Nanobody variants against a bacterial DUF433 domain-containing protein

This site on a bacterial DUF433 domain-containing protein mixes nonpolar side chains with polar and charged ones across helices, loops and a short stretch of strand. A binder has to cover the greasy parts without burying their polar neighbors unpaired.

Target sequence: MRRFCHGNPVIRGTRLPVSIVVGSLAGGMTFENVQREYGISGDDIRAALKFAGELVEQEQHHPLPA

Starting nanobody: QVQLQESGGGLVQAGGSLRLSCTTSGFTSNNYPLSWFRQAPGEEREFVGAILVIYRFTYYADSVKGRFTISRDNAKNTFYLQMNSLKTEDTAVYYCAALTNIYTPARRTENHDYWGQGTQVTVSS

Backbone model:
Amino acid sequence: MRRFCHGNPVIRGTRLPVSIVVGSLAGGMTFENVQREYGISGDDIRAALKFAGELVEQEQHHPLPA
Amino acid sequence: QVQLQESGGGLVQAGGSLRLSCTTSGFTSNNYPLSWFRQAPGEEREFVGAILVIYRFTYYADSVKGRFTISRDNAKNTFYLQMNSLKTEDTAVYYCAALTNIYTPARRTENHDYWGQGTQVTVSS
């Protein structure tokens, strides 16, 4: 999955952006709420979170603003 | 001053089709959900479907999946609800609505800050 090059990452098998899943959970939606809202599985949510975590790990080697 | 206005409602026979329009104005970005709800007499407003505008992602209530389609015309600031294979239970006042936060559930009426005035759809047998 390409980071910021050619589009917004989506959950495989859907067109739902990973950022929507992560942002919704951060905003207080439960896993169940996200599943019901967007028609995705708990495994889809875990995959989105795993992807986001891996992306953050990759950014640890980039300069960060003060 | 965000404004929404529905049009296109009317009387249609069961099995028929109808397209509703929602004209939008006053939005400062495309980073928001636009939704359709409906309300039958004596019932609460019921979610029909939503579009996450910036992502062109649509999703629907189970009761209308496969029959209703949401689309948008960015050039006209208008989004549409195409209703096919209409049933008498689709009879309702249809509302378009908007959230200002894309991370908030669009299925829940209380999460919408802006509403149109509604347009009546009547499906006769």
């Amino acid at each position: 999955m390409r980071r910021f090059c050619h589009g917004n990452p989506v959950i495989r098998g859907t067109r739902l952006p990973v950022s929507i899943v992560v942002g919704s959970l951060a905003g207080g939606m439960t896993f169940e709420n996200v599943q019901r809202e967007y028609g995705i599985s708990g495994d889809d949510i875990r995959a989105a979170l795993k992807f986001a975590g891996e992306l953050v790990e990759q950014e640890q080697h980039h300069p960060l603003p003060a | 001053q965000v404004q929404l206005q529905e049009s296109g409602g009317g009387l249609v026979q069961a099995g028929g089709s109808l397209r509703l329009s929602c004209t939008t104005s006053g939005f400062t970005s495309n980073n928001y959900p636009l939704s359709w709800f409906r309300q039958a007499p004596g019932e609460e407003r019921e979610f029909v479907g939503a579009i996450l505008v910036i992502y062109r992602f649509t999703y629907y209530a189970d009761s209308v999946k496969g029959r209703f389609t949401i689309s948008r015309d960015n050039a006209k600031n208008t989004f549409y609800l195409q209703m096919n294979s209409l049933k008498t239970e689709d009879t309702a006042v249809y509302y378009c609505a908007a959230l200002t936060n894309i991370y908030t559930p669009a299925r829940r009426t209380e999460n919408h800050d802006y509403w149109g005035q509604g347009t009546q759809v009547t499906v006769s047998s």

All structures and outcomes here come from prediction, not measurement. Residues are numbered sequentially along each chain, not by an antibody scheme. Each candidate is built on and compared with the reference, the best design so far, which is initially the starting nanobody.

With L52G+Y55L, predicted binding is much weaker. In the reference, both CDR2 residues touch target Ile20, and Tyr55 also meets target Asn8 and Pro17 and hydrogen-bonds to Ser19. The candidate has no reliable pose. Lost bulk and a lost hydroxyl are plausible causes, but their shares cannot be separated.

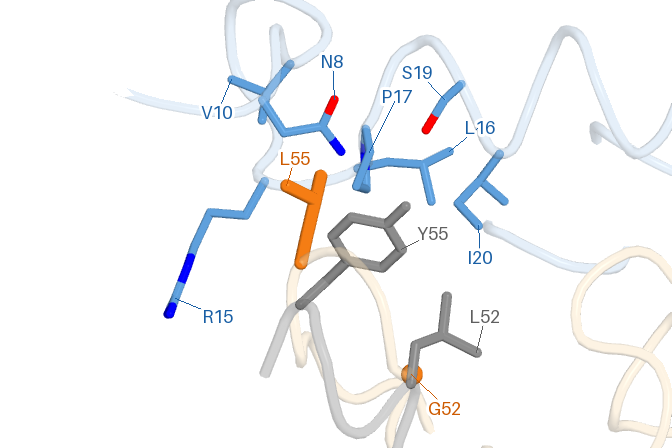
L52G+Y55L is overlaid on the reference pose near target Asn8, Pro17, Ser19 and Ile20, with old side chains gray, new ones orange and target residues blue. Throughout, dashed lines are the polar contacts of just the one model drawn; the text follows the consensus of the predictions, so the two can differ.

Y55L+P105I is disfavored by the calculation. Alongside the same tyrosine edit, it replaces a CDR3 proline that rests on target Met29. The model cannot place this binder confidently, so the new contacts are unknown and neither edit can be singled out.

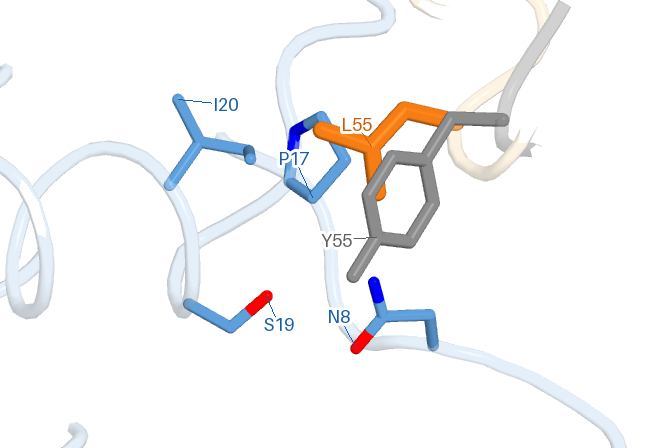
Y55L is overlaid on the reference pose beside target Asn8, Pro17, Ser19 and Ile20.

Predicted affinity falls with Y103N. The CDR3 tyrosine lies against Ile20 and Gly23 on a target helix. No dependable pose emerges for asparagine, but a small polar amide probably covers this surface less well than a ring.

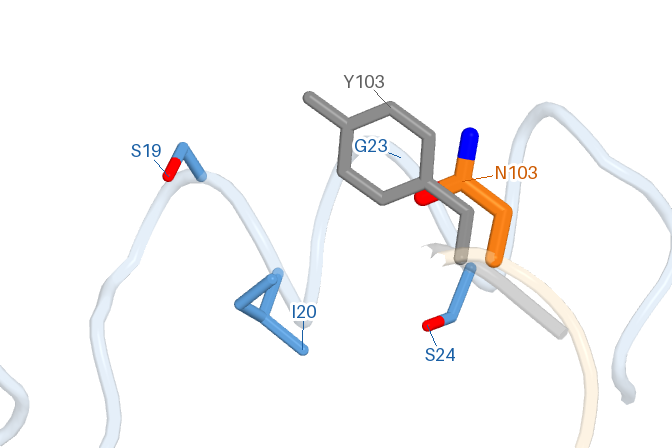
Y103N is shown with target Ser19, Ile20, Gly23 and Ser24.

L52I leaves predicted binding about the same and is not kept. Either isomer touches target Ile20, suggesting that the spot accepts both shapes. Binder Phe57 adds contacts with target Pro17 and Tyr38, without evident benefit.

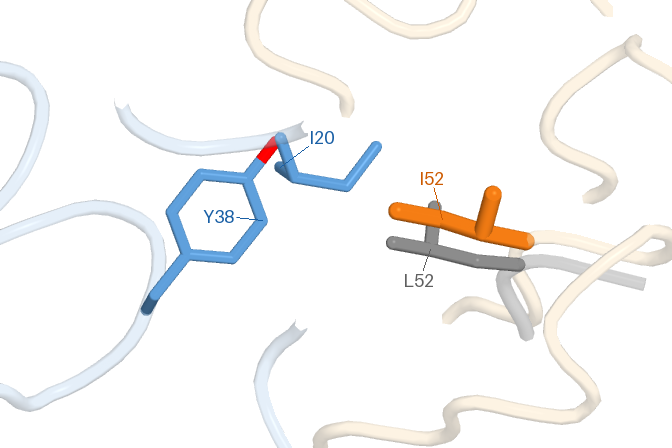
L52I appears beside target Ile20 and Tyr38.

P33T is far superior by the score and becomes the reference. Neither proline nor threonine at this CDR1 position touches the target steadily, so contacts do not explain the gain. Releasing proline's backbone constraint may help the binding loops settle.

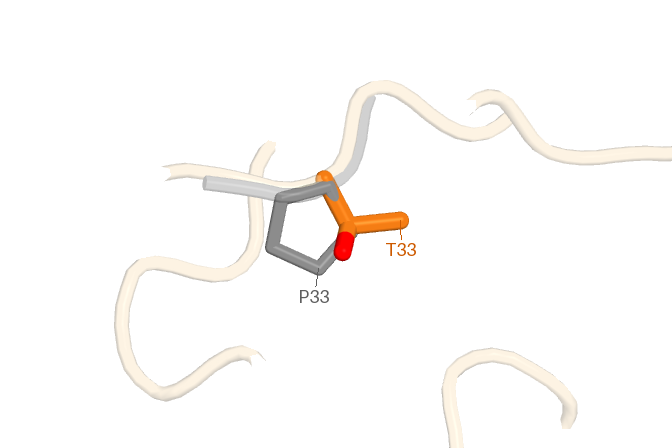
P33T is shown with no target residue close enough to draw.

The predicted effect of T104P is negative. Thr104 in CDR3 only grazes target Met29, and proline makes no lasting contact. With so little contact lost, a restriction on the loop's shape is a possible cause.

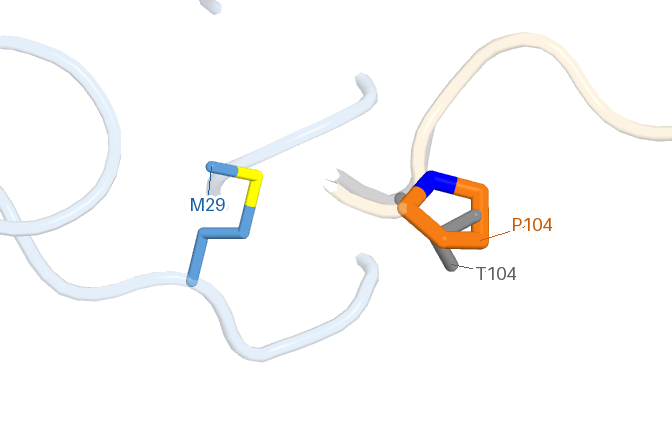
T104P is shown near target Met29.

Predicted affinity rises with T104K, which is carried forward. Lysine gives up the glancing touch on target Met29 and finds no steady partner, while binder Pro105 gains contact with target Glu37. The benefit may be indirect, through the seating of CDR3.

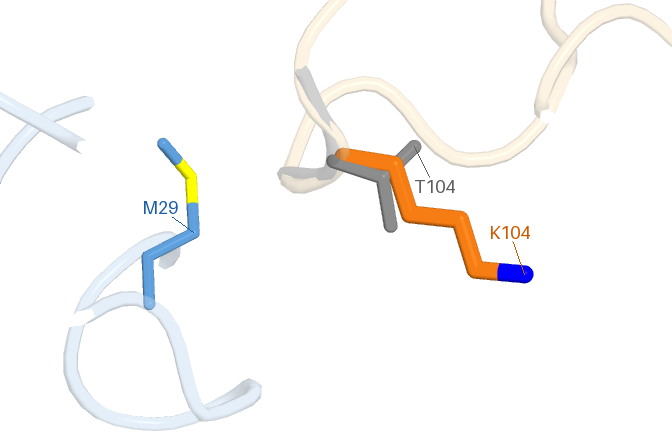
T104K is shown near target Met29.

Y59L makes predicted binding weaker. Tyr59 in CDR2 hydrogen-bonds to target Glu37 and lies against both it and Tyr38, whereas leucine keeps only the packing against Glu37. Binder Arg107 also loses hydrogen bonds to target Arg36 and Glu37, suggesting that the tyrosine supports a wider polar network.

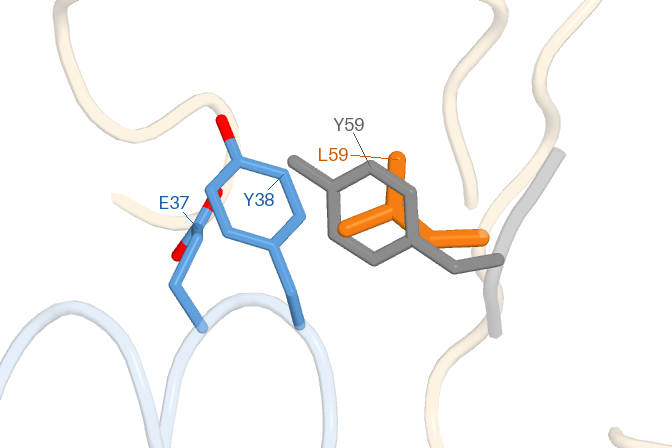
Y59L appears with target Glu37 and Tyr38.

The Y103T candidate is inferior by the score. Threonine still meets target Gly23 and gains a backbone hydrogen bond to Ser24, but it loses the tyrosine's contact with target Ile20. As with asparagine, the side chain seems too small to cover the helix face.

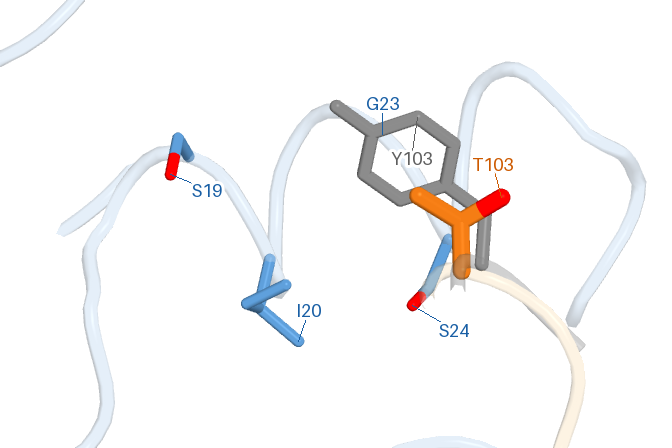
Y103T is drawn beside target Ser19, Ile20, Gly23 and Ser24.

Predicted affinity falls sharply with R107N. Arg107 in CDR3 hydrogen-bonds to the backbone of target Arg36 and Glu37, and to Glu37 through its own backbone. Asparagine bonds to Glu37 and touches target Met29, but the interface rearranges. Binder Asp62 gains a salt bridge to target Arg36, binder Pro105 leaves Glu37, and binder Tyr55 trades target Ser19 and Ile20 for a hydrogen bond to Asn8. That wider shift may be the real cost.

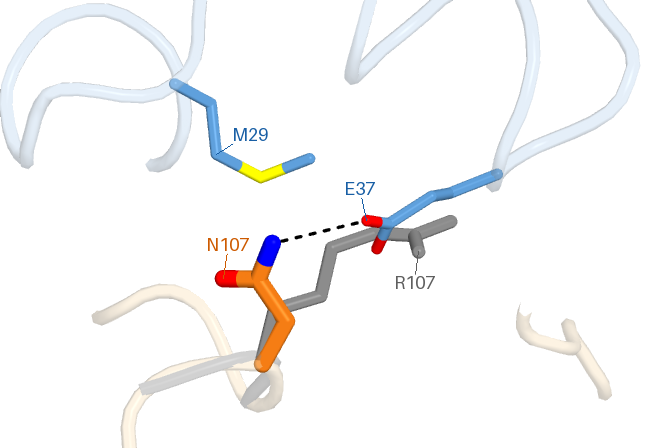
R107N is shown near target Met29 and Glu37, with the old binder laid onto the new pose.

The calculation strongly disfavors R56Q+R107P. In the reference, Arg56 in CDR2 leans on target His6, and the candidate cannot be placed with confidence. Proline lacks a backbone NH and could disrupt bonding to target Glu37, though neither edit is tested alone.

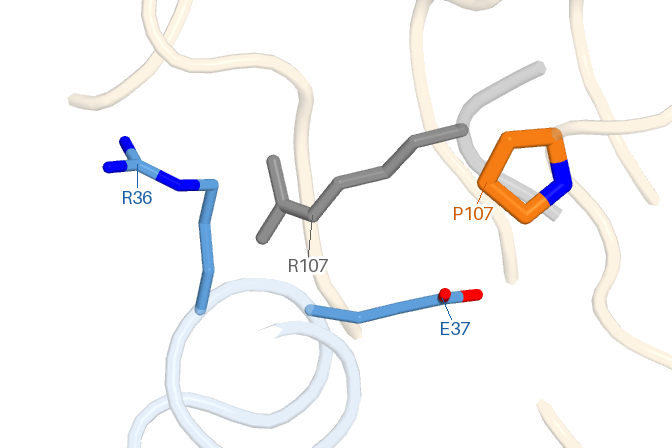
R107P appears with target Arg36 and Glu37.

I102L+Y103L has a large negative predicted effect. At binder position 102, packing against target Ile20 dwindles to a light touch on Ile20 and Tyr38. Leu103 retains target Ile20 and Gly23 and adds a backbone bond to Ser24, but binder Tyr55 loses target Asn8 and Ser19. Shape appears to matter here beyond hydrophobicity, although either edit could be responsible.

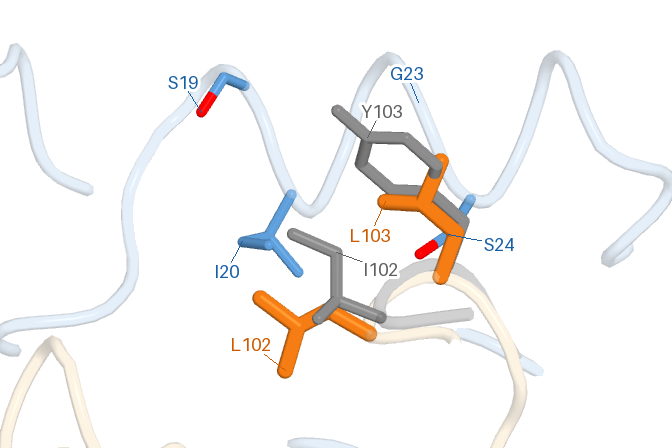
I102L+Y103L is drawn with target Ser19, Ile20, Gly23 and Ser24.

With L52I+F57Y, predicted binding is stronger, and both edits enter the reference. Ile52 stays on target Ile20, while Tyr57 keeps the phenylalanine's contacts with the target's Arg15, Leu16 and Pro17 loop and extends to Tyr38. The earlier neutral result for L52I hints that the added hydroxyl helps. However, that result comes from a different background, and F57Y is not tested alone.

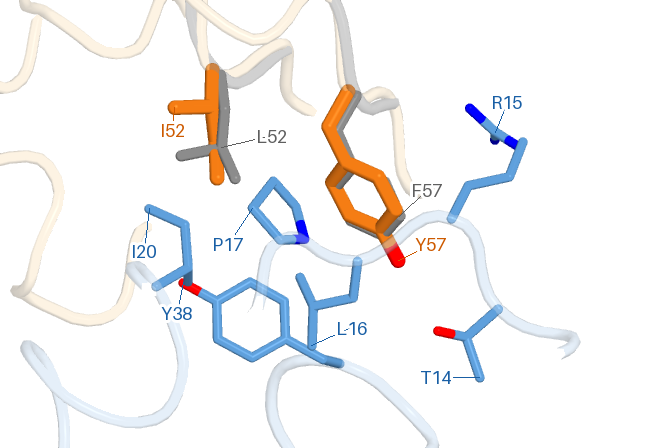
L52I+F57Y is shown among target Arg15, Leu16, Pro17, Ile20 and Tyr38.

Y55L+R107Y is far inferior by the score. It removes the hydroxyl that bonds to target Ser19 and an arginine that, in this reference, also forms a salt bridge with target Glu37. Without a trustworthy pose, contacts cannot apportion the loss.

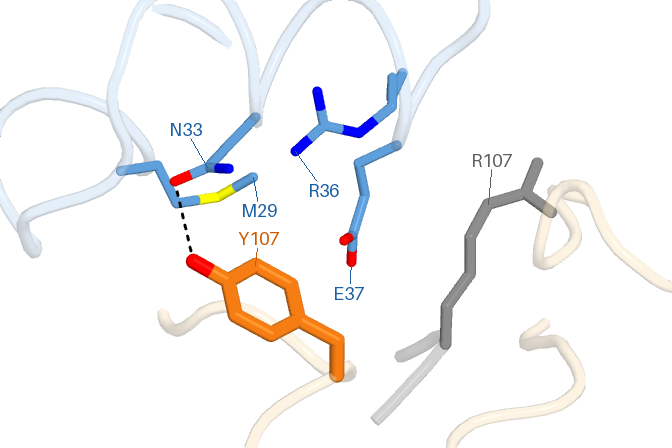
R107Y appears near target Met29, Asn33, Arg36 and Glu37.

For Y59D, predicted affinity falls steeply. Aspartate loses the tyrosine's hydrogen bond and its packing on target Tyr38, and scarcely reaches target Glu37, whose like charge probably repels it. Binder Arg107 loses its salt bridge and its bond to target Arg36, and binder Arg56 leaves target His6.

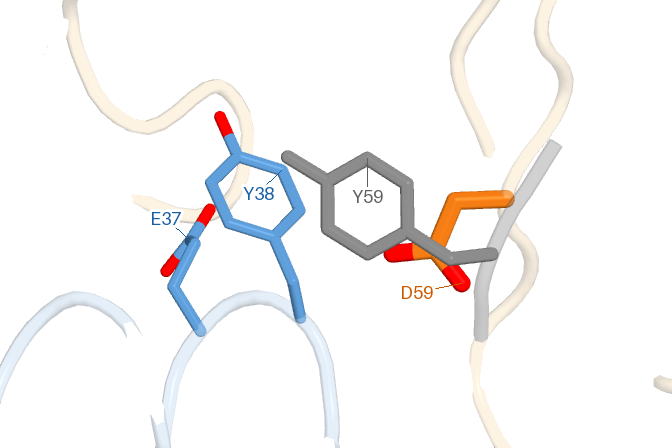
Y59D is drawn beside target Glu37 and Tyr38.

Y57M+Y103L is heavily disfavored by the calculation. Met57 holds target Leu16 and Pro17 but gives up Arg15 and Tyr38, while Leu103 keeps the same partners as the tyrosine. Flat rings may cover these surfaces better than aliphatic chains, but the two edits are not separated.

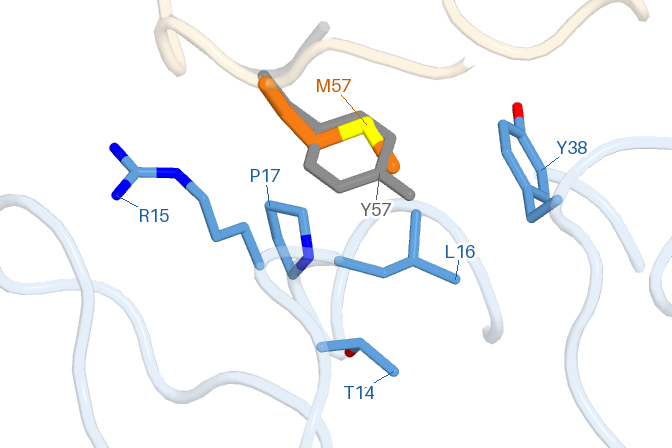
Y57M is shown with target Thr14, Arg15, Leu16, Pro17 and Tyr38.

Y55L alone makes predicted binding much weaker. Leucine preserves the nonpolar contacts with target Pro17 and Ile20 but loses Asn8 and the hydrogen bond to Ser19. Binder Tyr103 also loses its backbone bond to target Ser24. This mixed patch seems to need both ring and hydroxyl, consistent with the losses in every pair containing Y55L.

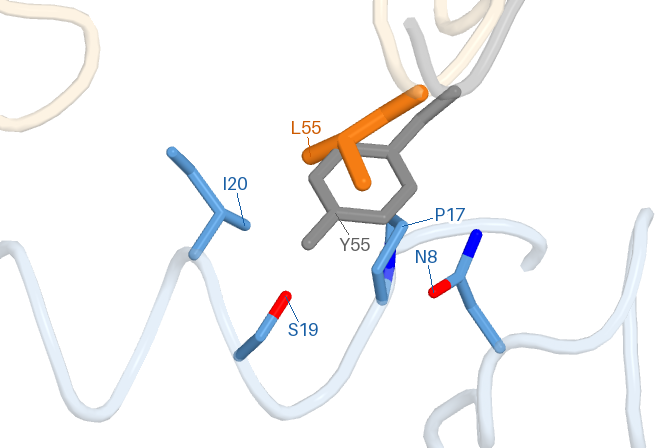
Y55L appears with target Asn8, Pro17, Ser19 and Ile20.

The predicted effect of K104L+R107Y is strongly negative. In the reference, Lys104 only brushes target Tyr38, while Arg107 engages target Arg36 and Glu37. The candidate's pose is uncertain. A bulky ring may fit poorly at 107, but losing the previously favorable lysine could also contribute.

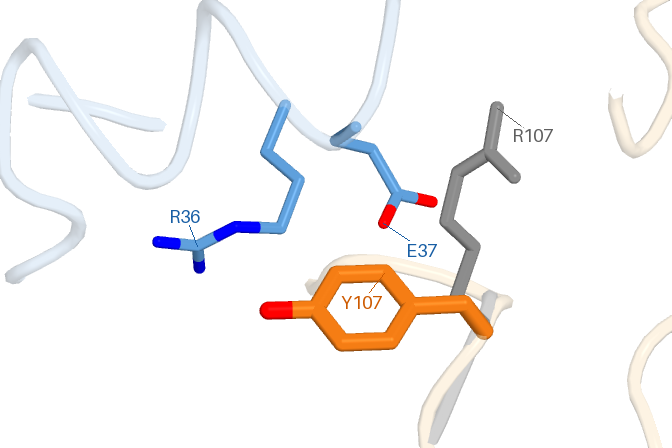
R107Y is overlaid on the reference pose beside target Arg36 and Glu37.

Predicted affinity is essentially unchanged by R107T, so the reference stands. Threonine gives up the salt bridge and the bonds to the target backbone, and binder Arg56 loses target His6. Yet threonine still lies against target Glu37 and hydrogen-bonds to it through both side chain and backbone. Positive charge at 107 therefore appears dispensable.

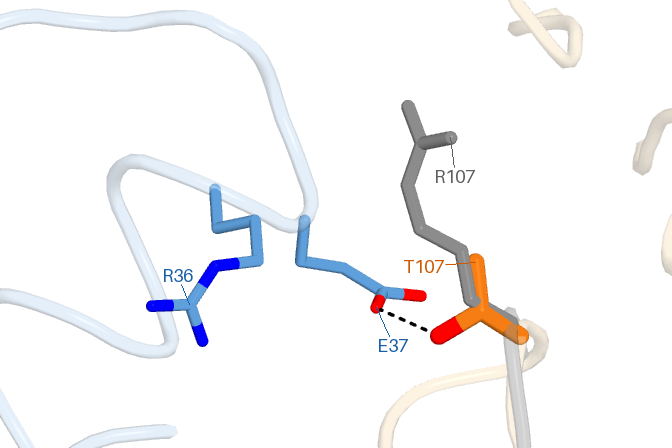
R107T is drawn with target Arg36 and Glu37.

The best design overall carries P33T+L52I+F57Y+T104K. Its predicted binding is much stronger than that of the starting nanobody, and its interface is modelled with confidence.

Final sequence: QVQLQESGGGLVQAGGSLRLSCTTSGFTSNNYTLSWFRQAPGEEREFVGAIIVIYRYTYYADSVKGRFTISRDNAKNTFYLQMNSLKTEDTAVYYCAALTNIYKPARRTENHDYWGQGTQVTVSS

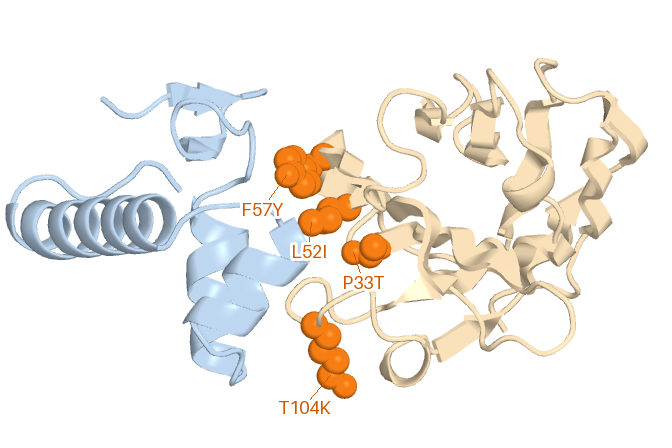
The whole final complex shows the target in pale blue and the binder in pale orange, with side chains that differ from the start as orange spheres.

The predictions favor a binder that surrounds target Ile20 with nonpolar surface and supplies hydrogen bonds to target Glu37. Around Ile20, that means leucine or isoleucine at binder position 52, Ile102 together with the large ring of Tyr103, and Tyr55, whose hydroxyl reaches target Ser19. Binder Tyr57, favored in combination with Ile52, spans the adjoining target loop and Tyr38. At Glu37, the calculation prefers binder Tyr59 and a CDR3 backbone able to hydrogen-bond through positions 106 and 107, with arginine or threonine at 107. Binder Thr33 and Lys104 are favored despite making little or no direct contact.

The predictions argue against leucine at binder positions 55 or 59, aspartate at 59, small polar residues at 103, proline at 33 or 104, and asparagine at 107. Proline and tyrosine at 107, glycine at 52, methionine at 57 and leucine at 102 or 103 are also suspect, though they are disfavored only as parts of paired edits.